# Side-chain substitutions in a minibinder against a winged helix-turn-helix protein

The target is a winged helix-turn-helix domain-containing protein from Micromonosporaceae.

Target sequence: MTTSKTQKIIDDITAKIASGELKAGDRIPSAAEFRAQFGVSITVVRDAVNWLKATGVVKGVPGVGVFVAERAE

Starting binder: SEEEEIQEILSLARRIYRYYFKLLGEARRKGVDISSLQRIFLEIQSLIREAMTNPGARERNKRRLRRILRRIIREYRRLKRR

Folding the sequences together gives this model.
């Protein structure tokens, strides 16, 4: 379940993707960077990233980061 | 079940985003204005968010998302042919 703070992070990322500021294959900000930017807890960042992963907007690469999903074939 | 409904919405969302990014890429390659595509992206996010938090909106928003998917696929195919 998303909170208003969680939704702000989701909206920020999706707006940047829609505008082209973030492109397929780009890494999104780390959890530390999001916490600094939005003043939120680690749980809020995790919920936002999990929602983005669940909807296919981003993909996590363990030990490397979270990236804007690549285009299909 | 509620879990199954949510998974159907997420599956639909993944397919929509796949074709949306295909369309966006093709529009950019051919120099086509993408302003309307940016608004569609935000509408998709709103419909998914509402369906996730309001069980009463799920079937309606699924229908709207399916219509958006068909439009995106159609527009992608049109642009690809140019």
């Amino acid at each position: 379940m998303t909170t208003s703070k969680t939704q702000k992070i989701i909206d920020d990322i999706t707006a940047k993707i829609a505008s082209g500021e973030l492109k397929a294959g780009d890494r999104i900000p780390s959890a530390a960077e999001f916490r600094a930017q939005f003043g939120v807890s680690i749980t809020v960042v995790r919920d936002a990233v999990n929602w983005l992963k669940a909807t296919g907007v981003v993909k996590g690469v363990p030990g490397v980061g979270v990236f804007v999903a690549e285009r299909a074939e | 079940s509620e879990e199954e409904e949510i998974q159907e919405i997420l599956s639909l969302a993944r397919r929509i985003y796949r074709y949306y990014f295909k369309l966006l890429g093709e529009a950019r390659r051919k120099g086509v204005d993408i302003s309307s595509l940016q608004r569609i992206f935000l509408e998709i996010q709103s419909l998914i968010r509402e369906a996730m938090t309001n069980p009463g909106a799920r079937e309606r928003n699924k229908r709207r998302l399916r219509r958006i998917l068909r439009r995106i696929i159609r527009e992608y195919r049109r642009l690809k042919r140019r």

All structures and binding outcomes here are computed predictions, and none comes from an experiment.

## The surfaces of binder helices 1 and 2

The first variant combines Arg14→Ile, Leu24→Phe and Gly25→Val in helix 1. The starting binder cannot be placed reliably on the target, so the original residues have no assignable partners. Given these substitutions, predicted binding drops. The added hydrophobic surface yields no dependable placement either, and the starting design remains the running best.

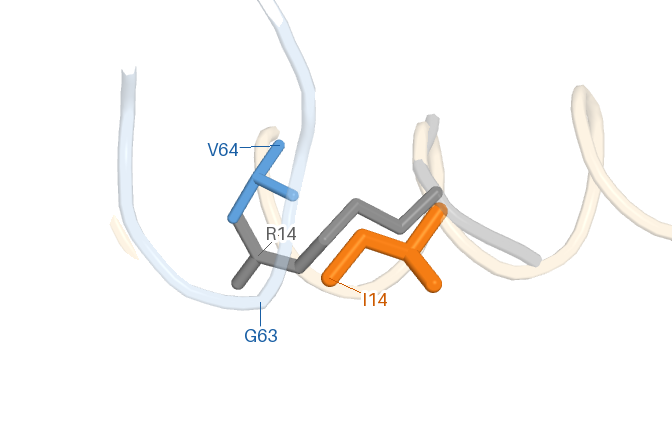
Arg14→Ile near target Gly63 and Val64, with the old binder overlaid on the new pose, the old side chain gray, the new one orange and target residues blue. Dashes in these pictures mark polar contacts in a single prediction; the text counts only contacts that most of the models share.

The next variant pairs Leu24→Trp and Gly25→Ile in helix 1 with Gln45→Val in helix 2, again at positions without known partners. Binding drops, per the model. The complex stays uncertain, and no substitution can be blamed individually.

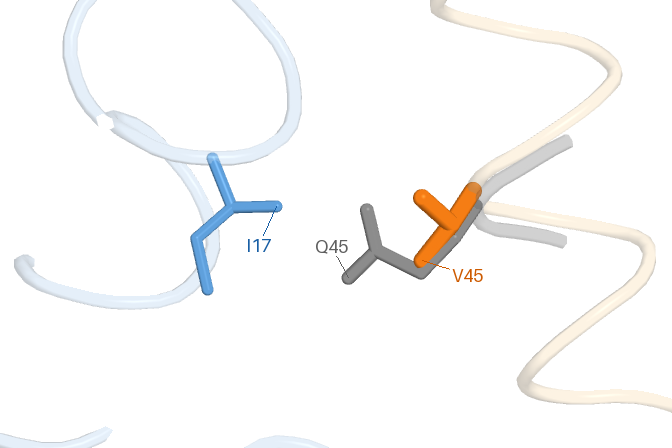
Gln45→Val near target Ile17, with the old binder overlaid on the new pose.

Gln38→Tyr puts an aromatic ring in helix 2, replacing a glutamine whose contacts are undefined. The predicted binding outlook is negative. With no trustworthy arrangement before or after, there are no contacts to explain the decline.

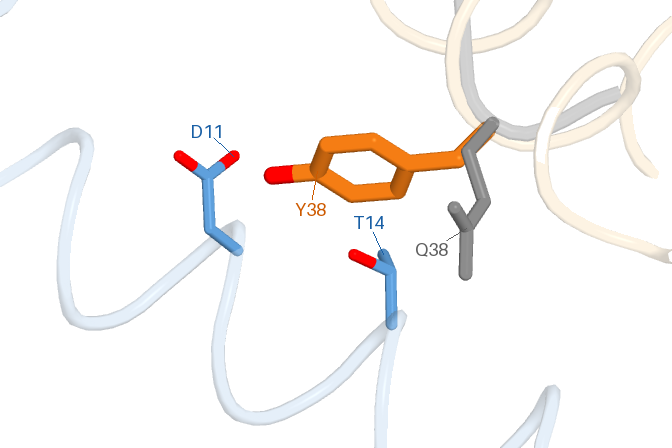
Gln38→Tyr near target Asp11 and Thr14, with the old binder overlaid on the new pose.

Leu24→Met alone replaces a branched helix 1 side chain, likewise without established partners. The change seems to help greatly in the prediction, and this variant becomes the running best. The binder now takes a defined position, with Met24 grazing target Ile17 and Gly20. So light a contact hardly explains the gain, although flexible methionine may let neighbouring residues settle against the target.

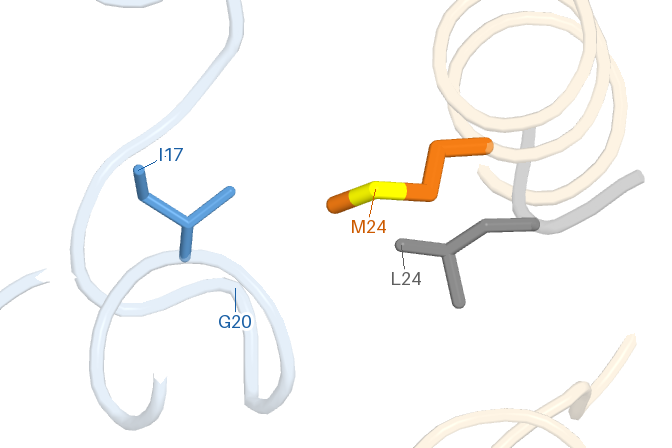
Leu24→Met beside target Ile17 and Gly20.

## The contacts of binder Phe21 and Arg49

Phe21→Lys replaces a helix 1 ring that rests against target Ile17, Val68, Ala69 and Glu70. Given this substitution, predicted binding falls sharply. The binder loses its defined position, probably because a charged amine suits this largely nonpolar patch poorly, even with Glu70 nearby.

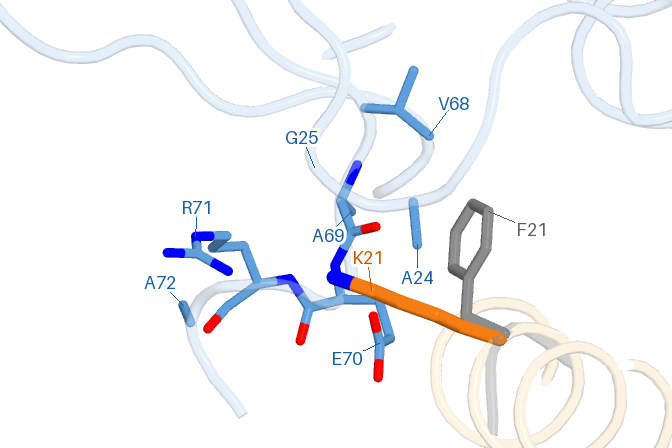
Phe21→Lys overlaid on the earlier pose, with target residues including Val68, Ala69 and Glu70.

Arg49→Met removes the charge from a helix 2 residue that lies against target Gln7. Binding drops steeply, per the model, and the complex can no longer be placed with confidence. Arginine's long, charged side chain may suit this partly polar site better than a nonpolar one does.

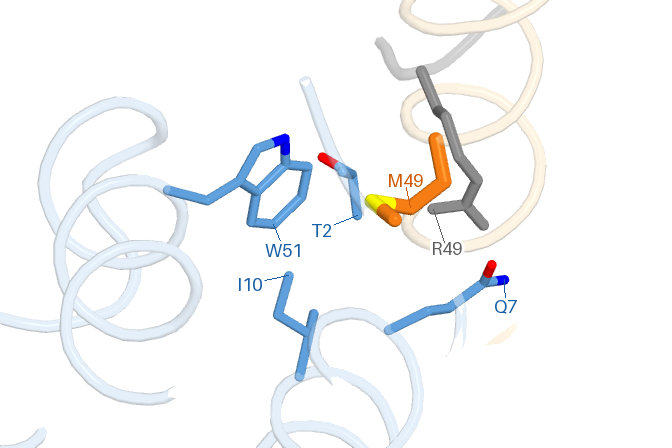
Arg49→Met with target Gln7, Ile10 and Trp51.

Phe21→Met keeps a hydrophobic residue where the ring meets target Ile17, Val68, Ala69 and Glu70. The predicted outlook is strongly negative. Met21 retains only Ile17, and binder Phe41 loses target Thr14, Ile17 and Val57. Binder Tyr20 gains packing and a backbone hydrogen bond at target Ala18, and binder Leu42 reaches target Ala15. The interface appears to shift without the broad ring, suggesting that hydrophobicity alone is insufficient.

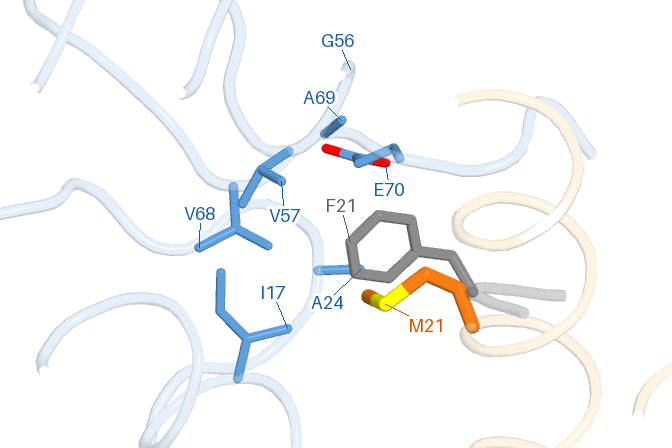
Phe21→Met with target residues including Ile17, Val57, Val68 and Ala69.

Arg49→Gln puts a shorter, neutral polar side chain in place of the one touching target Gln7. The change seems to hurt predicted binding badly. Gln49 lies against target Trp51 instead. Binder Ala13, Arg18 and Leu42 pick up contacts, but several hydrophobic pairings break: binder Phe21 with target Ile17, binder Phe41 with target Val57, and binder Leu42 with target Thr14. Since methionine also fares poorly, arginine's reach or charge may help hold the binder in register.

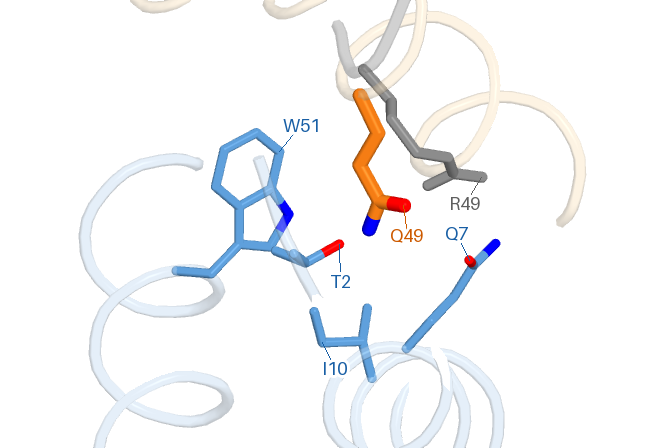
Arg49→Gln with target Gln7, Ile10 and Trp51.

Phe21→Gln offers an uncharged amide to the patch formed by target Ile17, Val68, Ala69 and Glu70. Given this substitution, computed binding drops heavily, and no reliable arrangement remains. Glutamine supplies neither the ring's breadth nor its nonpolar surface, which likely accounts for the loss.

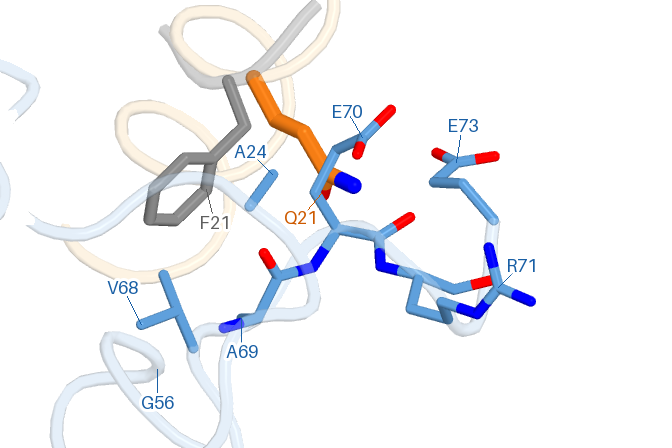
Phe21→Gln overlaid on the earlier pose, with target residues including Val68, Ala69 and Glu70.

## The target surface around Thr55

Tyr17→Asn shortens a helix 1 side chain that leans on Val57 in a target loop. Binding rises, per the model, and the variant becomes the running best, carrying Met24 and Asn17. The asparagine hydrogen-bonds to the backbone of target Thr55. Binder Leu10 and Arg14 now meet target Ala54, and binder Ala13 meets Thr55. Meanwhile, binder Gln45 loses its hydrogen bonds to target Trp51 and Thr55, and binder Ile48 leaves Trp51. The smaller residue plausibly lets helix 1 approach more closely while satisfying an exposed backbone group.

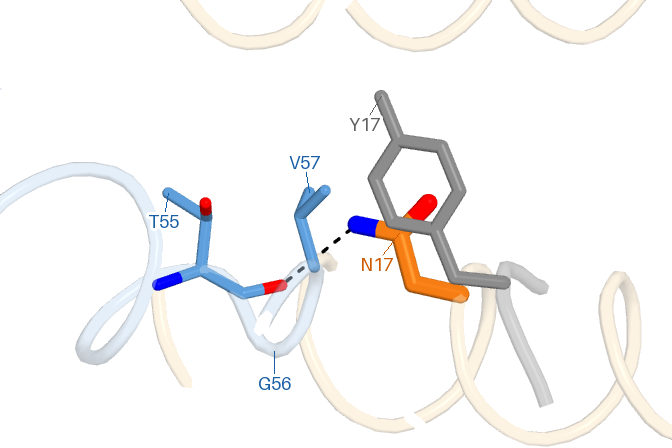
Tyr17→Asn beside target Thr55, Gly56 and Val57.

## Binder helix 3 and the interface margins

Arg78→Ala trims a helix 3 residue with no persistent target partner. The predicted binding outlook is neutral. Ala78 also stays clear of the target, which probably explains the indifference, and the substitution is not kept.

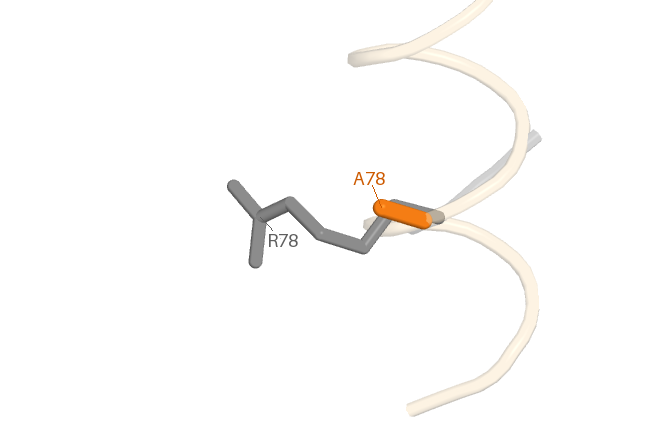
Arg78→Ala, with no target residue near enough to draw.

Arg18→Tyr in helix 1 is combined with Gln38→His and Arg49→Tyr in helix 2. In the running best, Arg18 brushes target Glu73, while Gln38 rests on target Ala18 and hydrogen-bonds to the backbone of Ala18 and Ser19. Arg49 now forms a salt bridge with target Asp11 and lies against Trp51. Together, the changes seem to hurt predicted binding severely.

Tyr18 grazes target Arg71. His38 touches target Ala18 and Ser19 but hydrogen-bonds only to Ala18. Tyr49 contacts target Gln7 and Trp51 without the salt bridge, and binder Arg14 stops packing against target Ala54. The rings may fit less well than the flexible polar side chains, but this variant cannot separate their effects.

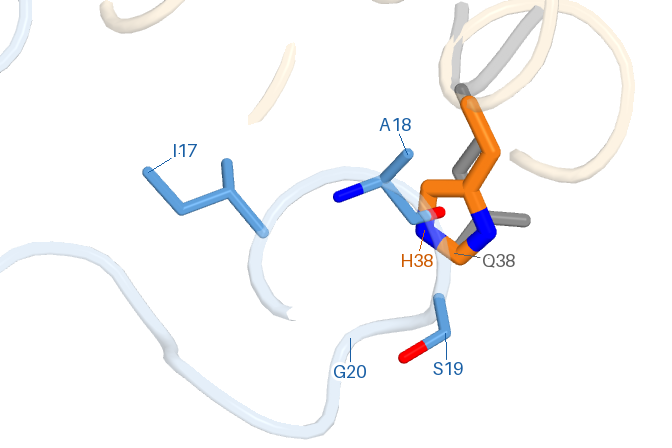
Gln38→His, one of the combined substitutions, beside target Ile17, Ala18, Ser19 and Gly20.

Arg63→Ala removes another helix 3 charge that has no lasting contact with the target. Given this substitution, predicted binding stays about level. The alanine gains no partner, consistent with a position outside the interface, and the running best is unchanged.

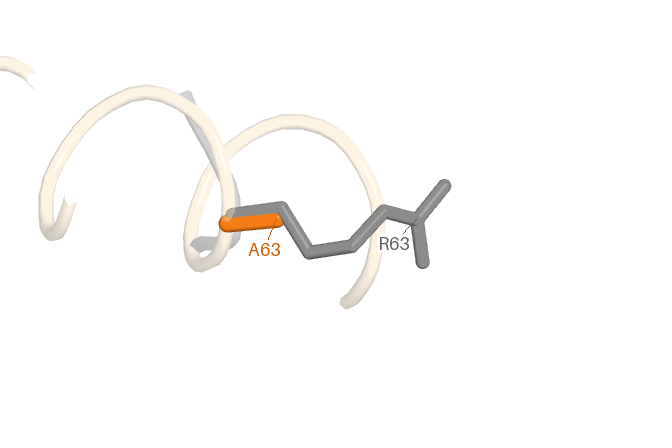
Arg63→Ala, with no target residue near enough to draw.

Gly25→Ala adds a methyl group at a helix 1 position that does not regularly touch the target. Binding holds steady, per the model. Alanine generally favors helices, but it makes no stable target contact here and is not carried forward.

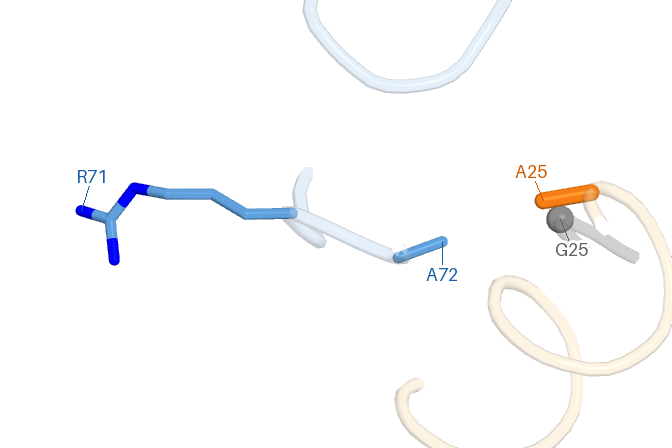
Gly25→Ala near target Arg71 and Ala72.

## The target surface around Ile17 and Ala18

Phe21→Leu substitutes a branched aliphatic group for the ring, which now covers target Ile17, Val68 and Ala69. The predicted outlook is strongly negative. Leu21 keeps Val68 and Ala69 but misses Ile17, and binder Arg14 loses its packing against target Ala54. Methionine reached only the other side of this patch, so phenylalanine's advantage probably lies in spanning both sides.

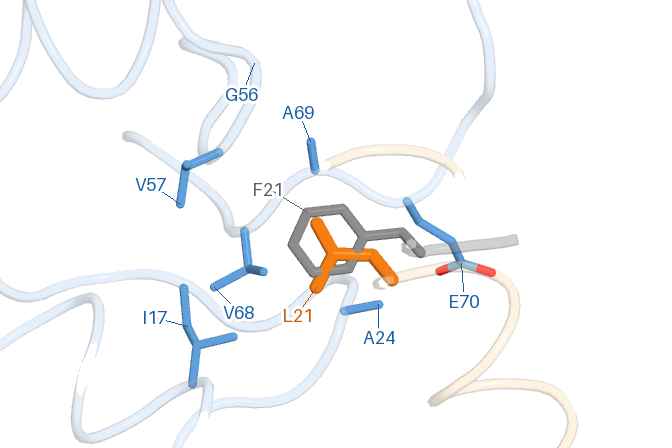
Phe21→Leu with target residues including Ile17, Val57, Val68 and Ala69.

Gln38→His alone replaces the amide that touches target Ala18 and hydrogen-bonds to the backbone of Ala18 and Ser19. The change seems to hurt predicted binding greatly. His38 keeps its interactions with Ala18 but not the bond to Ser19, while binder Phe21 gains target Val57. A rigid ring may sit awkwardly against this stretch of backbone. Histidine by itself could therefore account for the poor result of the earlier combination containing it.

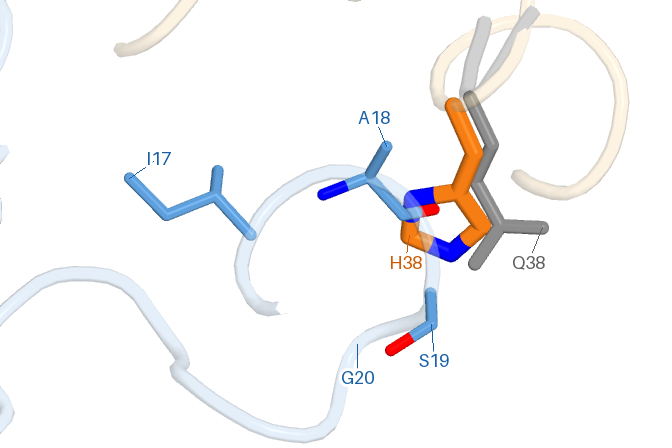
Gln38→His beside target Ile17, Ala18, Ser19 and Gly20.

Arg14→Gln in helix 1 accompanies Leu42→Gln and Arg49→Thr in helix 2. Arg14 lies against target Ala54 and Thr55 and hydrogen-bonds to the Ala54 backbone. Leu42 covers target Thr14 and Ala18, and Arg49 pairs with target Asp11 while touching Trp51. Given these substitutions, predicted binding drops.

Gln14 preserves the hydrogen bond and the Thr55 contact, Gln42 adds target Ala15 to leucine's partners, and Thr49 keeps only Trp51. Binder Glu26 gains a salt bridge to target Arg71, but binder Gln38 loses its bond to the target Ala18 backbone. Reduced nonpolar packing and the lost arginines may all contribute, though none is isolated.

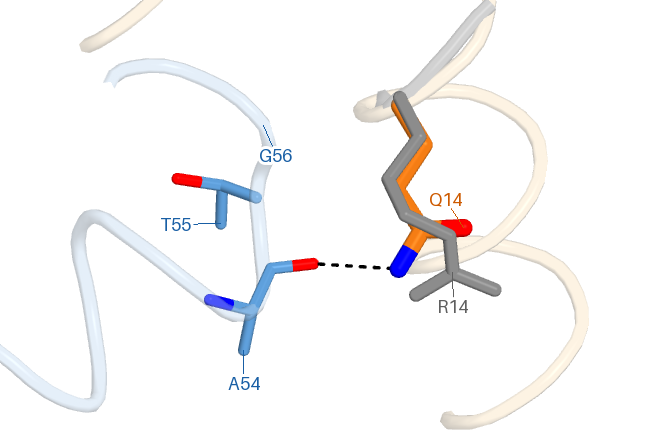
Arg14→Gln beside target Ala54, Thr55 and Gly56.

Tyr20→Ile, Gln38→Gly and Lys62→Met together alter each of the binder's helices. Tyr20 and Lys62 have no regular target partners, whereas Gln38 touches target Ala18 and bonds to the backbone of Ala18 and Ser19. Binding rises, per the model, and this variant becomes the running best.

Ile20 and Met62 make no lasting target contact, and Gly38 only skims target Ala18. Binder Phe21 extends to target Val57, while binder Arg49 loses its salt bridge to target Asp11. That bridge and the Gln38 hydrogen bonds thus appear dispensable in this combination. Less bulk at position 38 may ease the fit, consistent with the histidine result, but the contacts do not clearly explain the gain and no single substitution can be credited.

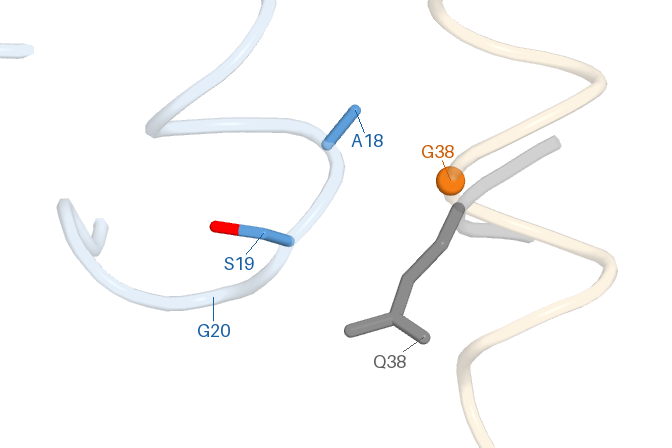
Gln38→Gly beside target Ala18, Ser19 and Gly20.

## The interface as a whole

The best design overall carries Tyr17→Asn, Tyr20→Ile, Leu24→Met, Gln38→Gly and Lys62→Met. Its predicted binding is far better than that of the starting binder, and its interface is modelled with confidence.

Final binder: SEEEEIQEILSLARRINRYIFKLMGEARRKGVDISSLGRIFLEIQSLIREAMTNPGARERNMRRLRRILRRIIREYRRLKRR

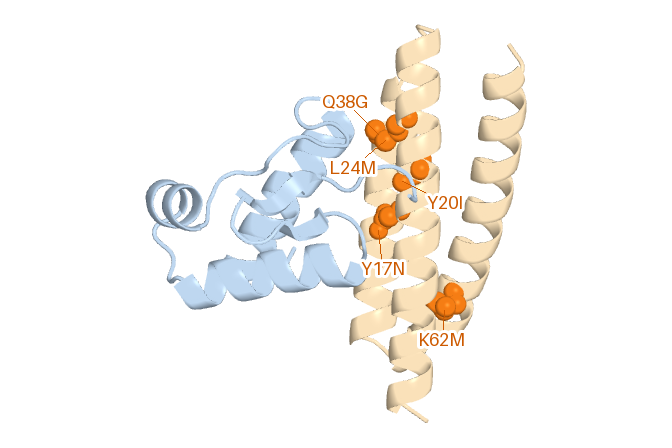
The whole final complex, with the target pale blue, the binder pale orange and side chains that differ from the start shown as orange spheres.

The predictions favor an interface carried by binder helices 1 and 2. In helix 1, they prefer phenylalanine at position 21, spanning target Ile17, Val57, Val68 and Ala69. They also favor a small polar asparagine at 17, bonded to the target Thr55 backbone, with binder Leu10, Ala13 and Arg14 lying along target Ala54 and Thr55. Methionine is preferred to leucine at 24, although it has no firm contact in the final model.

In helix 2, hydrophobic Phe41 and Leu42 cover the target helix around Thr14 and Ala18, with binder Gln45 also touching Thr14. Binder Arg49 and Met52 rest on target Trp51. Arginine is the favored residue at 49, even though its salt bridge does not persist. Position 38 accommodates glutamine or, in the combination tested, glycine.

The predictions argue against lysine, glutamine, methionine or leucine at binder position 21, methionine or glutamine at 49, and histidine or tyrosine at 38. Alanine at 25, 63 or 78, where the binder makes no lasting contact with the target, brings no computed benefit.